# Mutating a minibinder against a 4VR domain protein

The starting design was a helical minibinder of 93 residues, and its target was a 4-vinyl reductase (4VR) domain-containing protein from Sporomusa sphaeroides. All structures and binding outcomes here come from computation, and none was measured.

Target sequence: MRQVLREAYGEEQTAALFRRAGQVAGSTFALGRMKLDMGLDAFAAQLQQVFSEEKIGILRLEEFDSATGRFVLTVGEDLGCSGLPVTNEMVCSYDEGFLAGILKEYTGVSYSVKEIDCWANGGRVCRFQGVPGGEGG

Starting design: MSKEERLKEMEETLDELFEFAIKVIKEYGGSDFLVFSVLSIIALIMPEEFGITPEDFEEFKKIFEKVMEKHGISEEVLKKFKDFLKVLKEELQ

The predicted pose of the binder on its target:
Amino acid sequence: MRQVLREAYGEEQTAALFRRAGQVAGSTFALGRMKLDMGLDAFAAQLQQVFSEEKIGILRLEEFDSATGRFVLTVGEDLGCSGLPVTNEMVCSYDEGFLAGILKEYTGVSYSVKEIDCWANGGRVCRFQGVPGGEGG
Amino acid sequence: MSKEERLKEMEETLDELFEFAIKVIKEYGGSDFLVFSVLSIIALIMPEEFGITPEDFEEFKKIFEKVMEKHGISEEVLKKFKDFLKVLKEELQ
Repeated sequence: MRQVLREAYGEEQTAALFRRAGQVAGSTFALGRMKLDMGLDAFAAQLQQVFSEEKIGILRLEEFDSATGRFVLTVGEDLGCSGLPVTNEMVCSYDEGFLAGILKEYTGVSYSVKEIDCWANGGRVCRFQGVPGGEGG
Repeated sequence: MSKEERLKEMEETLDELFEFAIKVIKEYGGSDFLVFSVLSIIALIMPEEFGITPEDFEEFKKIFEKVMEKHGISEEVLKKFKDFLKVLKEELQ
């Protein structure tokens, strides 16, 4: 399916498609699986726990700048990517969207989430930076 | 092609896609999260490919849910994905 989409839409548009699908899924996940009315530390702990329970990956919050809302987090052992012949860019685009969708529901504002590092084969750890969007997110 | 013919062709296409995707995911030991992600992408593409308008989205949703049940999507995934389709409808309007 991914190769057909890449041939039909090109790489950038396919990544955007994956990101949009992820965003809808992340919003759905937050609304149906999480409790949102809590402080950041409690929310981050809950997010880590539900990622583990749902076998999505091992989430860790590395940085949070309360002045800007900017964060950095990692997801290790992302089972969605493991063992599949996929390009990191497309799979990470879905994860970028998924995190952005969750954060939109928690904060009430759009987030721009980008993968800024991805380490190693097999037991991959991906680092994501999120910044609250200006107008249009 | 009439609306009824487009919806029928879409259902047949969904049936083939689900059969292939679910079989491949199970062969690779895919998680429910991976299954959900594949379904999400399919649900995003199909309305545009078959000219499904926001007016017709409830018919699309019923067909998608019917095909999910036919292919043995777990009750847990199915329940969560019905919520996905509600959110998707809002974003298409």

The binder met the target with its second and fourth helices. On helix 2, F33 sat against the target's I56, Y94 and F98, while F36 rested on target A25 and S37 on target Y94. Further along, I41, I42, L44 and I45 covered target residues between M1 and A21, and E49 hydrogen-bonded to target Y9. Helix 4 gathered F84, V87 and L88 around target V24. Its K80 formed a salt bridge with target E54, which also had the binder's like-charged E76 close by.

1. L34E made predicted affinity much higher. The leucine had no lasting contact with the target, and the glutamate only grazed target L79. Elsewhere, the binder's F33 and F36 both reached target F29, and its I41 reached target Y94. The glutamate's own contact hardly explains the gain, but it may have let helix 2 settle more closely. This design became the running best.

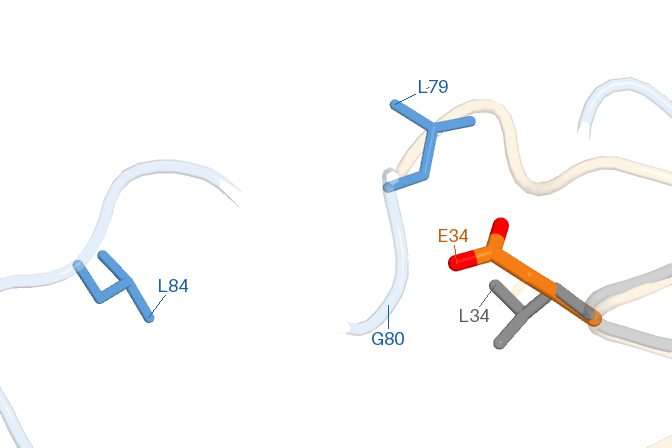
L34E near target L79, G80 and L84, with the old side chain in gray, the new one in orange and target residues in blue. These views use one predicted model apiece and draw its polar contacts as dashes; the discussion ignores those that don't recur across predictions.

2. With S37Y/V38F/D83H/F84L, predicted affinity was far lower, and no reliable binding position emerged. The binder's S37 had sat against target Y94, V38 against target M1 and F84 against target V24 and A25, while D83 skimmed target T28. Adding neighbouring rings to helix 2 may have crowded the interface, and shrinking F84 may have left a gap.

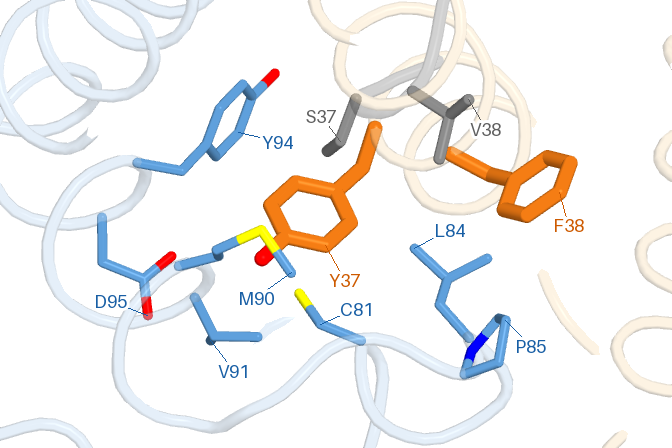
S37Y and V38F, with target residues including M90, V91, Y94 and D95.

3. S31D/V38Y/K80H/E91Q also left predicted affinity much lower. The binder's H80 leaned on target R33 but lacked the lysine's salt bridge to target E54, and Q91 gave up the glutamate's bridge to target R20. D31 only brushed target K55, and Y38 traded packing on target M1 for a faint touch on R2. Helix 2 gained target A21 but lost F29, along with the contact from I41 to target Y94. The missing charge pairs are plausible causes, though no mutation was isolated.

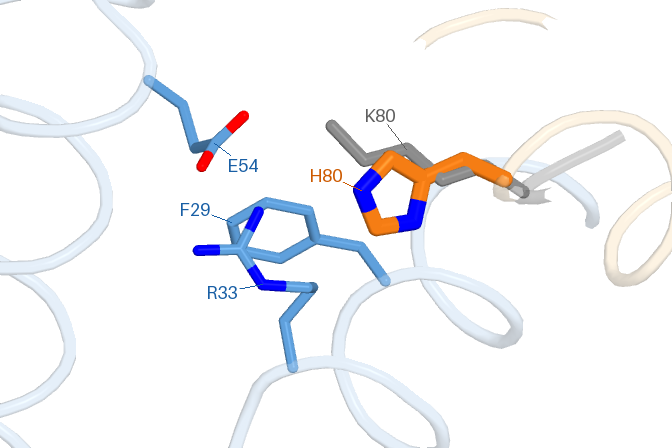
K80H beside target F29, R33 and E54.

4. For F36K/L44F/F84I/E91M, predicted affinity dropped steeply, and the complex could not be modelled with confidence. The binder's F36 had covered target A25 and F29, a nonpolar patch where a lysine's charge would probably be costly. The other mutations put a ring where L44 met target L17, R20 and A21, removed the ring over target V24 and A25, and took away the acidic partner of target R20.

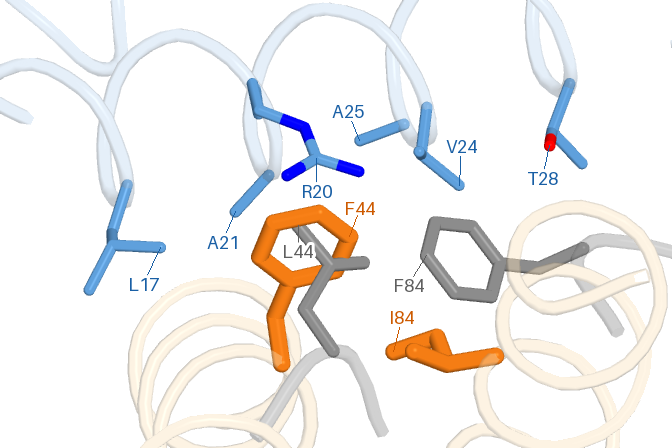
L44F and F84I along target L17, R20, A21, V24, A25 and T28.

5. F33P/F36V/I42F/L88F gave far lower predicted affinity, with no dependable placement on the target. The binder lost the F33 ring from among target F29, I56 and F98, and the F36 ring from target A25 and F29. Proline may also have disturbed helix 2. New rings at binder positions 42 and 88, previously near target M1 and V24, did not rescue the design.

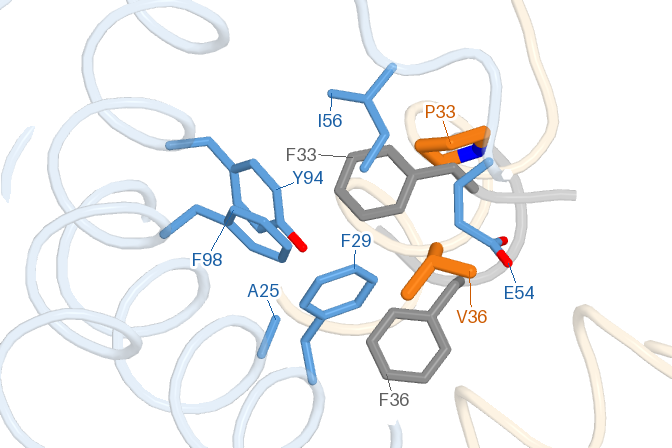
F33P and F36V among target A25, F29, I56, Y94 and F98.

6. Predicted affinity was higher with F18I/E76K/K80R/D83L. The binder's K76 turned a like-charge encounter with target E54 into a salt bridge. R80 kept its own bridge to E54 and added packing on target F29, though it remained near the positive target R33. L83 lay against target T28 and L31, where the aspartate had barely reached T28. Binder position 18 had no stable target contact before or after.

Around these changes, binder E34 settled onto target L79 and F84 onto target T28, while F33 and F36 left target F29 and V87 left target T28. Better charge matching and a nonpolar side chain at 83 probably outweighed those losses. All four mutations passed into the running best.

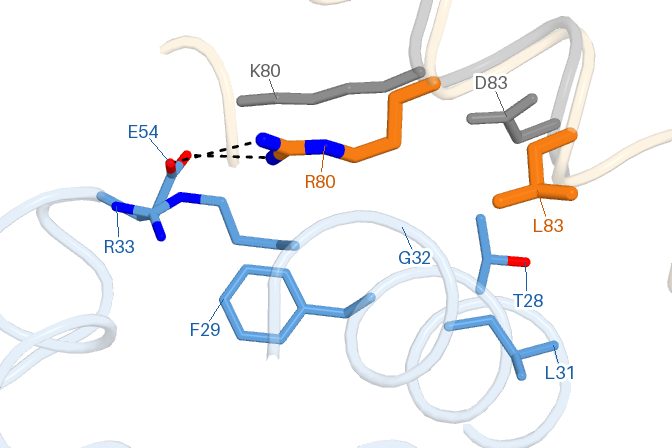
K80R and D83L with target T28, F29, L31, R33 and E54.

7. E34I/S40P/K76V/E91L sent predicted affinity far lower and left the binding position uncertain. Proline at binder position 40 removed the hydroxyl that hydrogen-bonded to target Y94, and probably strained the helix. Valine could not keep the salt bridge from K76 to target E54. The design also replaced E34, which had rested on target L79, and E91, by then only lightly touching target R20 and V24.

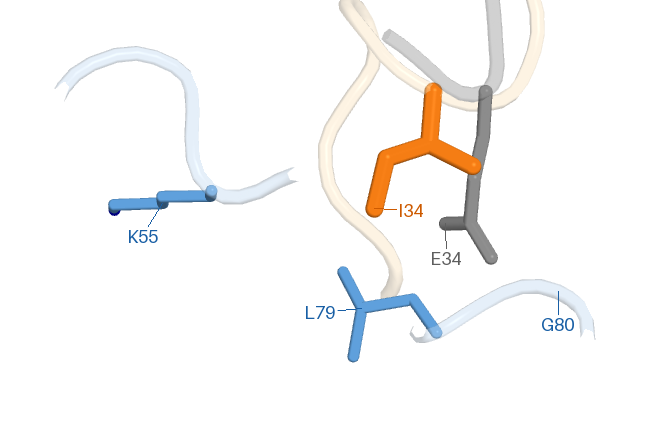
E34I overlaid on the earlier design's pose, near target K55, L79 and G80.

8. I45N left predicted affinity essentially unchanged. The isoleucine had contacted target L5 and L17, and the asparagine kept only L17. The hydrogen bond from binder E49 to target Y9 disappeared too. Since these losses cost so little, this end of the interface probably contributed only modestly. The running best kept its isoleucine.

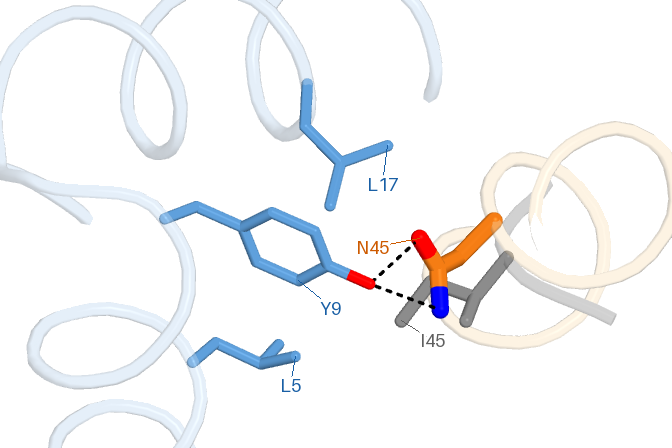
I45N next to target L5, Y9 and L17.

9. F36N/L44W/I45M/R80N brought a large fall in predicted affinity, and no convincing complex formed. Small polar asparagines replaced the binder's ring over target A25 and its arginine paired with target E54. Tryptophan may also have been too large for the site on target L17, R20 and A21. The methionine seems a less likely cause, given the tolerance just seen at binder position 45.

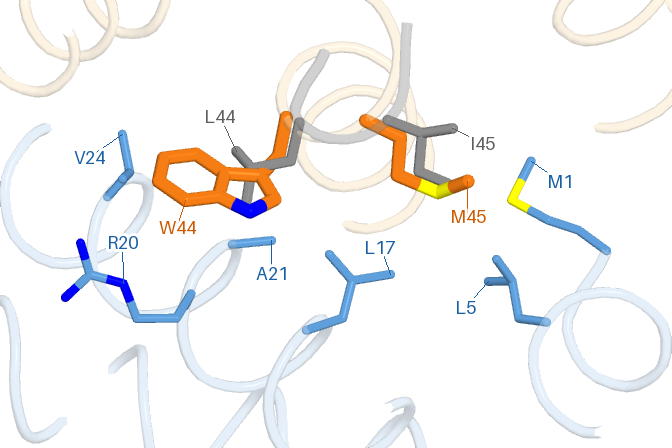
L44W and I45M facing target residues including L5, L17, R20 and A21.

10. S37H/L44V/I45V/V87L raised predicted affinity. The binder's H37 kept the serine's contact with target Y94, and also reached target G80, hydrogen-bonding to its backbone. V44 held the same target L17, R20 and A21 as the leucine, while V45 let go of target L5 and only skimmed L17. The longer L87 shifted from target V24 to S27, T28 and L31.

Binder F33 also picked up target F29 and L79, and F36 picked up target T28. The new hydrogen bond and wider nonpolar coverage could both have helped, but their shares cannot be separated. The whole set was carried forward as the running best.

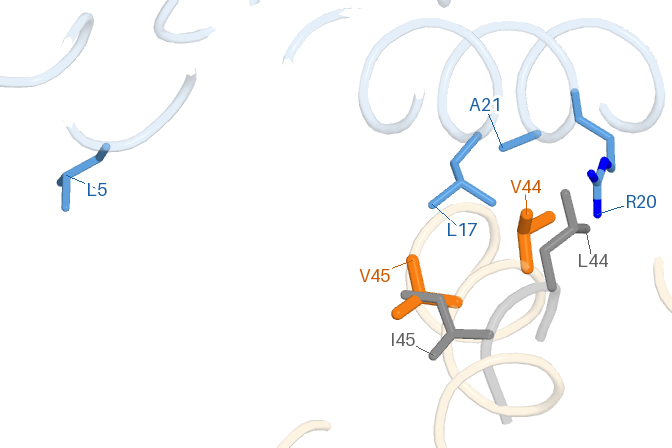
L44V and I45V against target L5, L17, R20 and A21.

11. Predicted affinity was much lower for F33M/L83Y/L87E/L88K, which had no trustworthy docked structure. The binder's L83, L87 and L88 had formed a nonpolar face over target V24, S27, T28 and L31, and charges at 87 and 88 probably suited that surface poorly. Methionine also replaced the flat ring that had fitted among target F29, I56, L79 and F98.

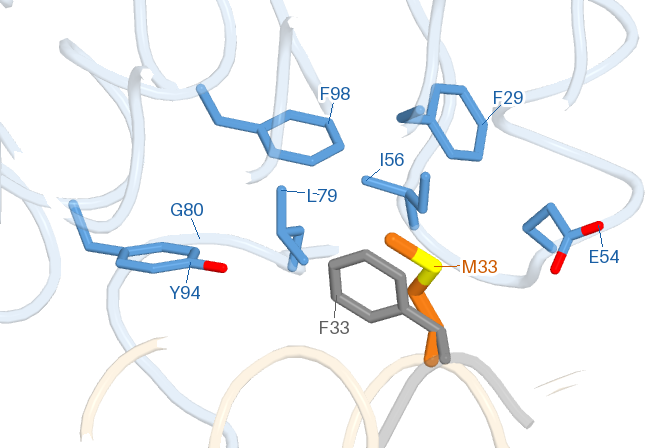
F33M surrounded by target residues including F29, I56, L79 and F98.

12. After F33L/F36G/S40V/F84I, predicted affinity fell sharply and the binder's placement was unresolved. The design stripped out the binder's rings that together covered target V24, A25, T28, F29, I56, L79 and F98. Valine could not supply the hydrogen bond from S40 to target Y94, and glycine tends to loosen a helix. Too little was probably left to fill the site.

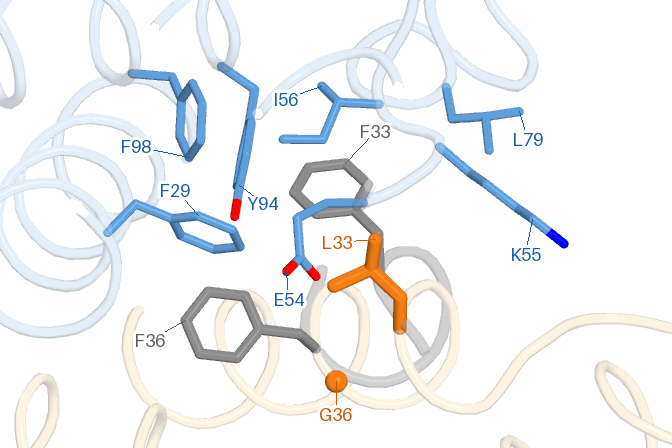
F33L and F36G overlaid on the earlier design's pose, with target F29, I56, L79, Y94 and F98.

13. F33Y/I41A/K76R/L83R resulted in far lower predicted affinity. The binder's Y33 gained a hydrogen bond to target D95 and contacts with target G80 and Y94, but left target F29. A41 kept target F18 and lost Y94, R83 kept target T28 and lost L31, and R76 preserved the bridge to target E54. Binder F36 also came away from target T28 and F29, and S31 from target K55. The new hydrogen bond apparently could not offset the thinner packing.

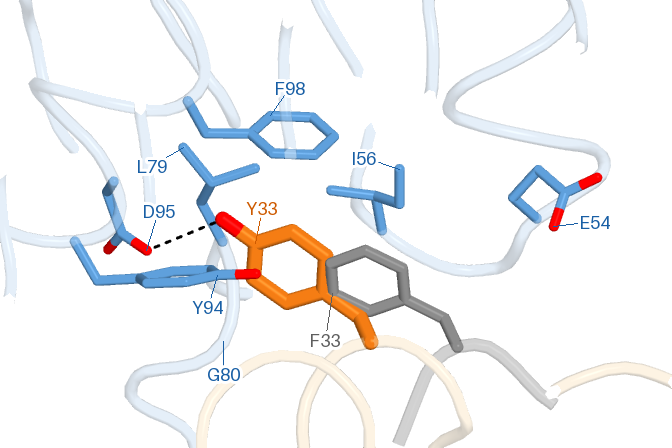
F33Y with target I56, L79, G80, Y94, D95 and F98.

14. With S40L/I41F/R80S/L83W, predicted affinity was again much lower, and the modelled arrangement was unreliable. Larger side chains replaced binder S40 and I41 beside target Y94 and F18, and L83 over target T28 and L31, so crowding is possible. The design also gave up the serine's hydrogen bond to target Y94 and the arginine's salt bridge to target E54.

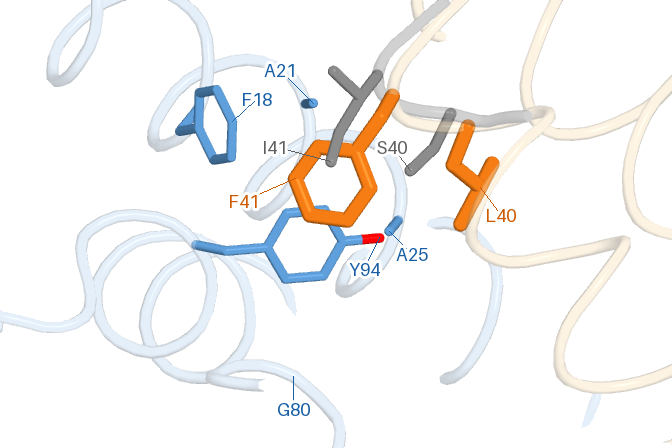
I41F and S40L overlaid on the earlier design's pose, near target F18, A21, A25 and Y94.

15. R80Y lowered predicted affinity. The tyrosine lay against target G32 and R33, ending the like-charge encounter with R33 but giving up the bridge to target E54 and packing on target F29. On helix 2, F33 lost target L79, F36 lost target F29, and H37 lost its hydrogen bond to target G80. This single mutation suggests that the arginine helped hold the wider interface in place, which was worth more than avoiding target R33.

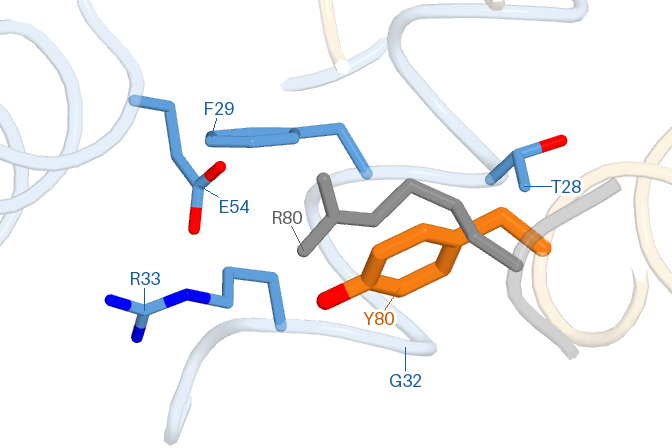
R80Y near target T28, F29, G32, R33 and E54.

16. Predicted affinity was lower with F36L. The phenylalanine had spanned target A25, T28 and F29, whereas the leucine only grazed target Y94. Binder F33 gained target G80, but both it and R80 lost target F29, and S40 lost its hydrogen bond to target Y94. Leucine is also hydrophobic, so the ring's size and shape probably made the difference.

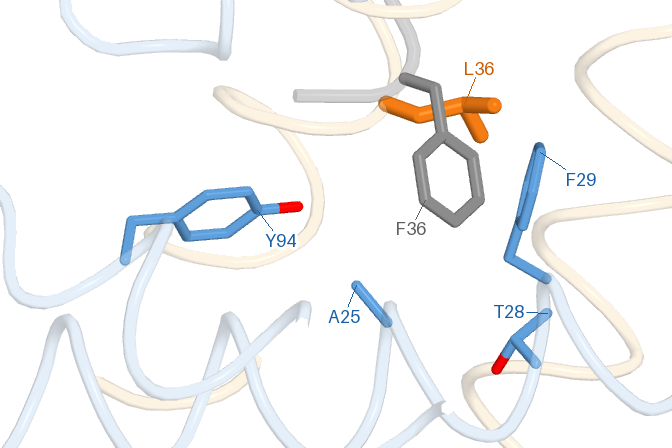
F36L with target A25, T28, F29 and Y94.

The best design overall was design 10, with a confidently modelled interface and much higher predicted affinity than the start. It carried F18I/L34E/S37H/L44V/I45V/E76K/K80R/D83L/V87L.

Final design: MSKEERLKEMEETLDELIEFAIKVIKEYGGSDFEVFHVLSIIAVVMPEEFGITPEDFEEFKKIFEKVMEKHGISEKVLKRFKLFLKLLKEELQ

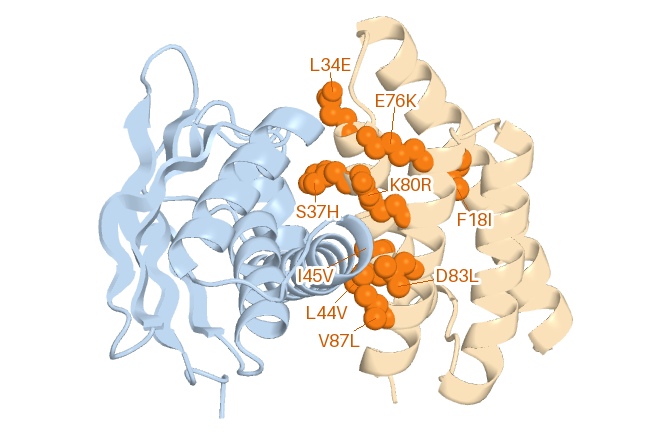
The whole final complex, with the target in pale blue, the binder in pale orange and side chains that differ from the start as orange spheres.

For this target, the predictions favor an aromatic centre on the binder's helix 2, with F36 across target A25, T28 and F29, and F33 among target F29, I56, L79 and F98. Around it they favor E34 beside target L79, H37 bonding to the backbone of target G80, and S40 and I41 against target Y94. A modest nonpolar side chain sufficed at binder position 44, and position 45 tolerated a polar one. On helix 4, they favor positive charges at 76 and 80 facing target E54, followed by nonpolar L83, F84, L87 and L88 along the target helix from V24 to L31.

The clearest things to avoid, each tested alone, are trading the binder's F36 for leucine, trading R80 for tyrosine, and returning to leucine at 34. On the weaker evidence of combined mutations, the predictions also disfavor replacing F33 or F84, prolines in helix 2, bulky side chains at 40, 41 and 44, and charges on the nonpolar face of helix 4.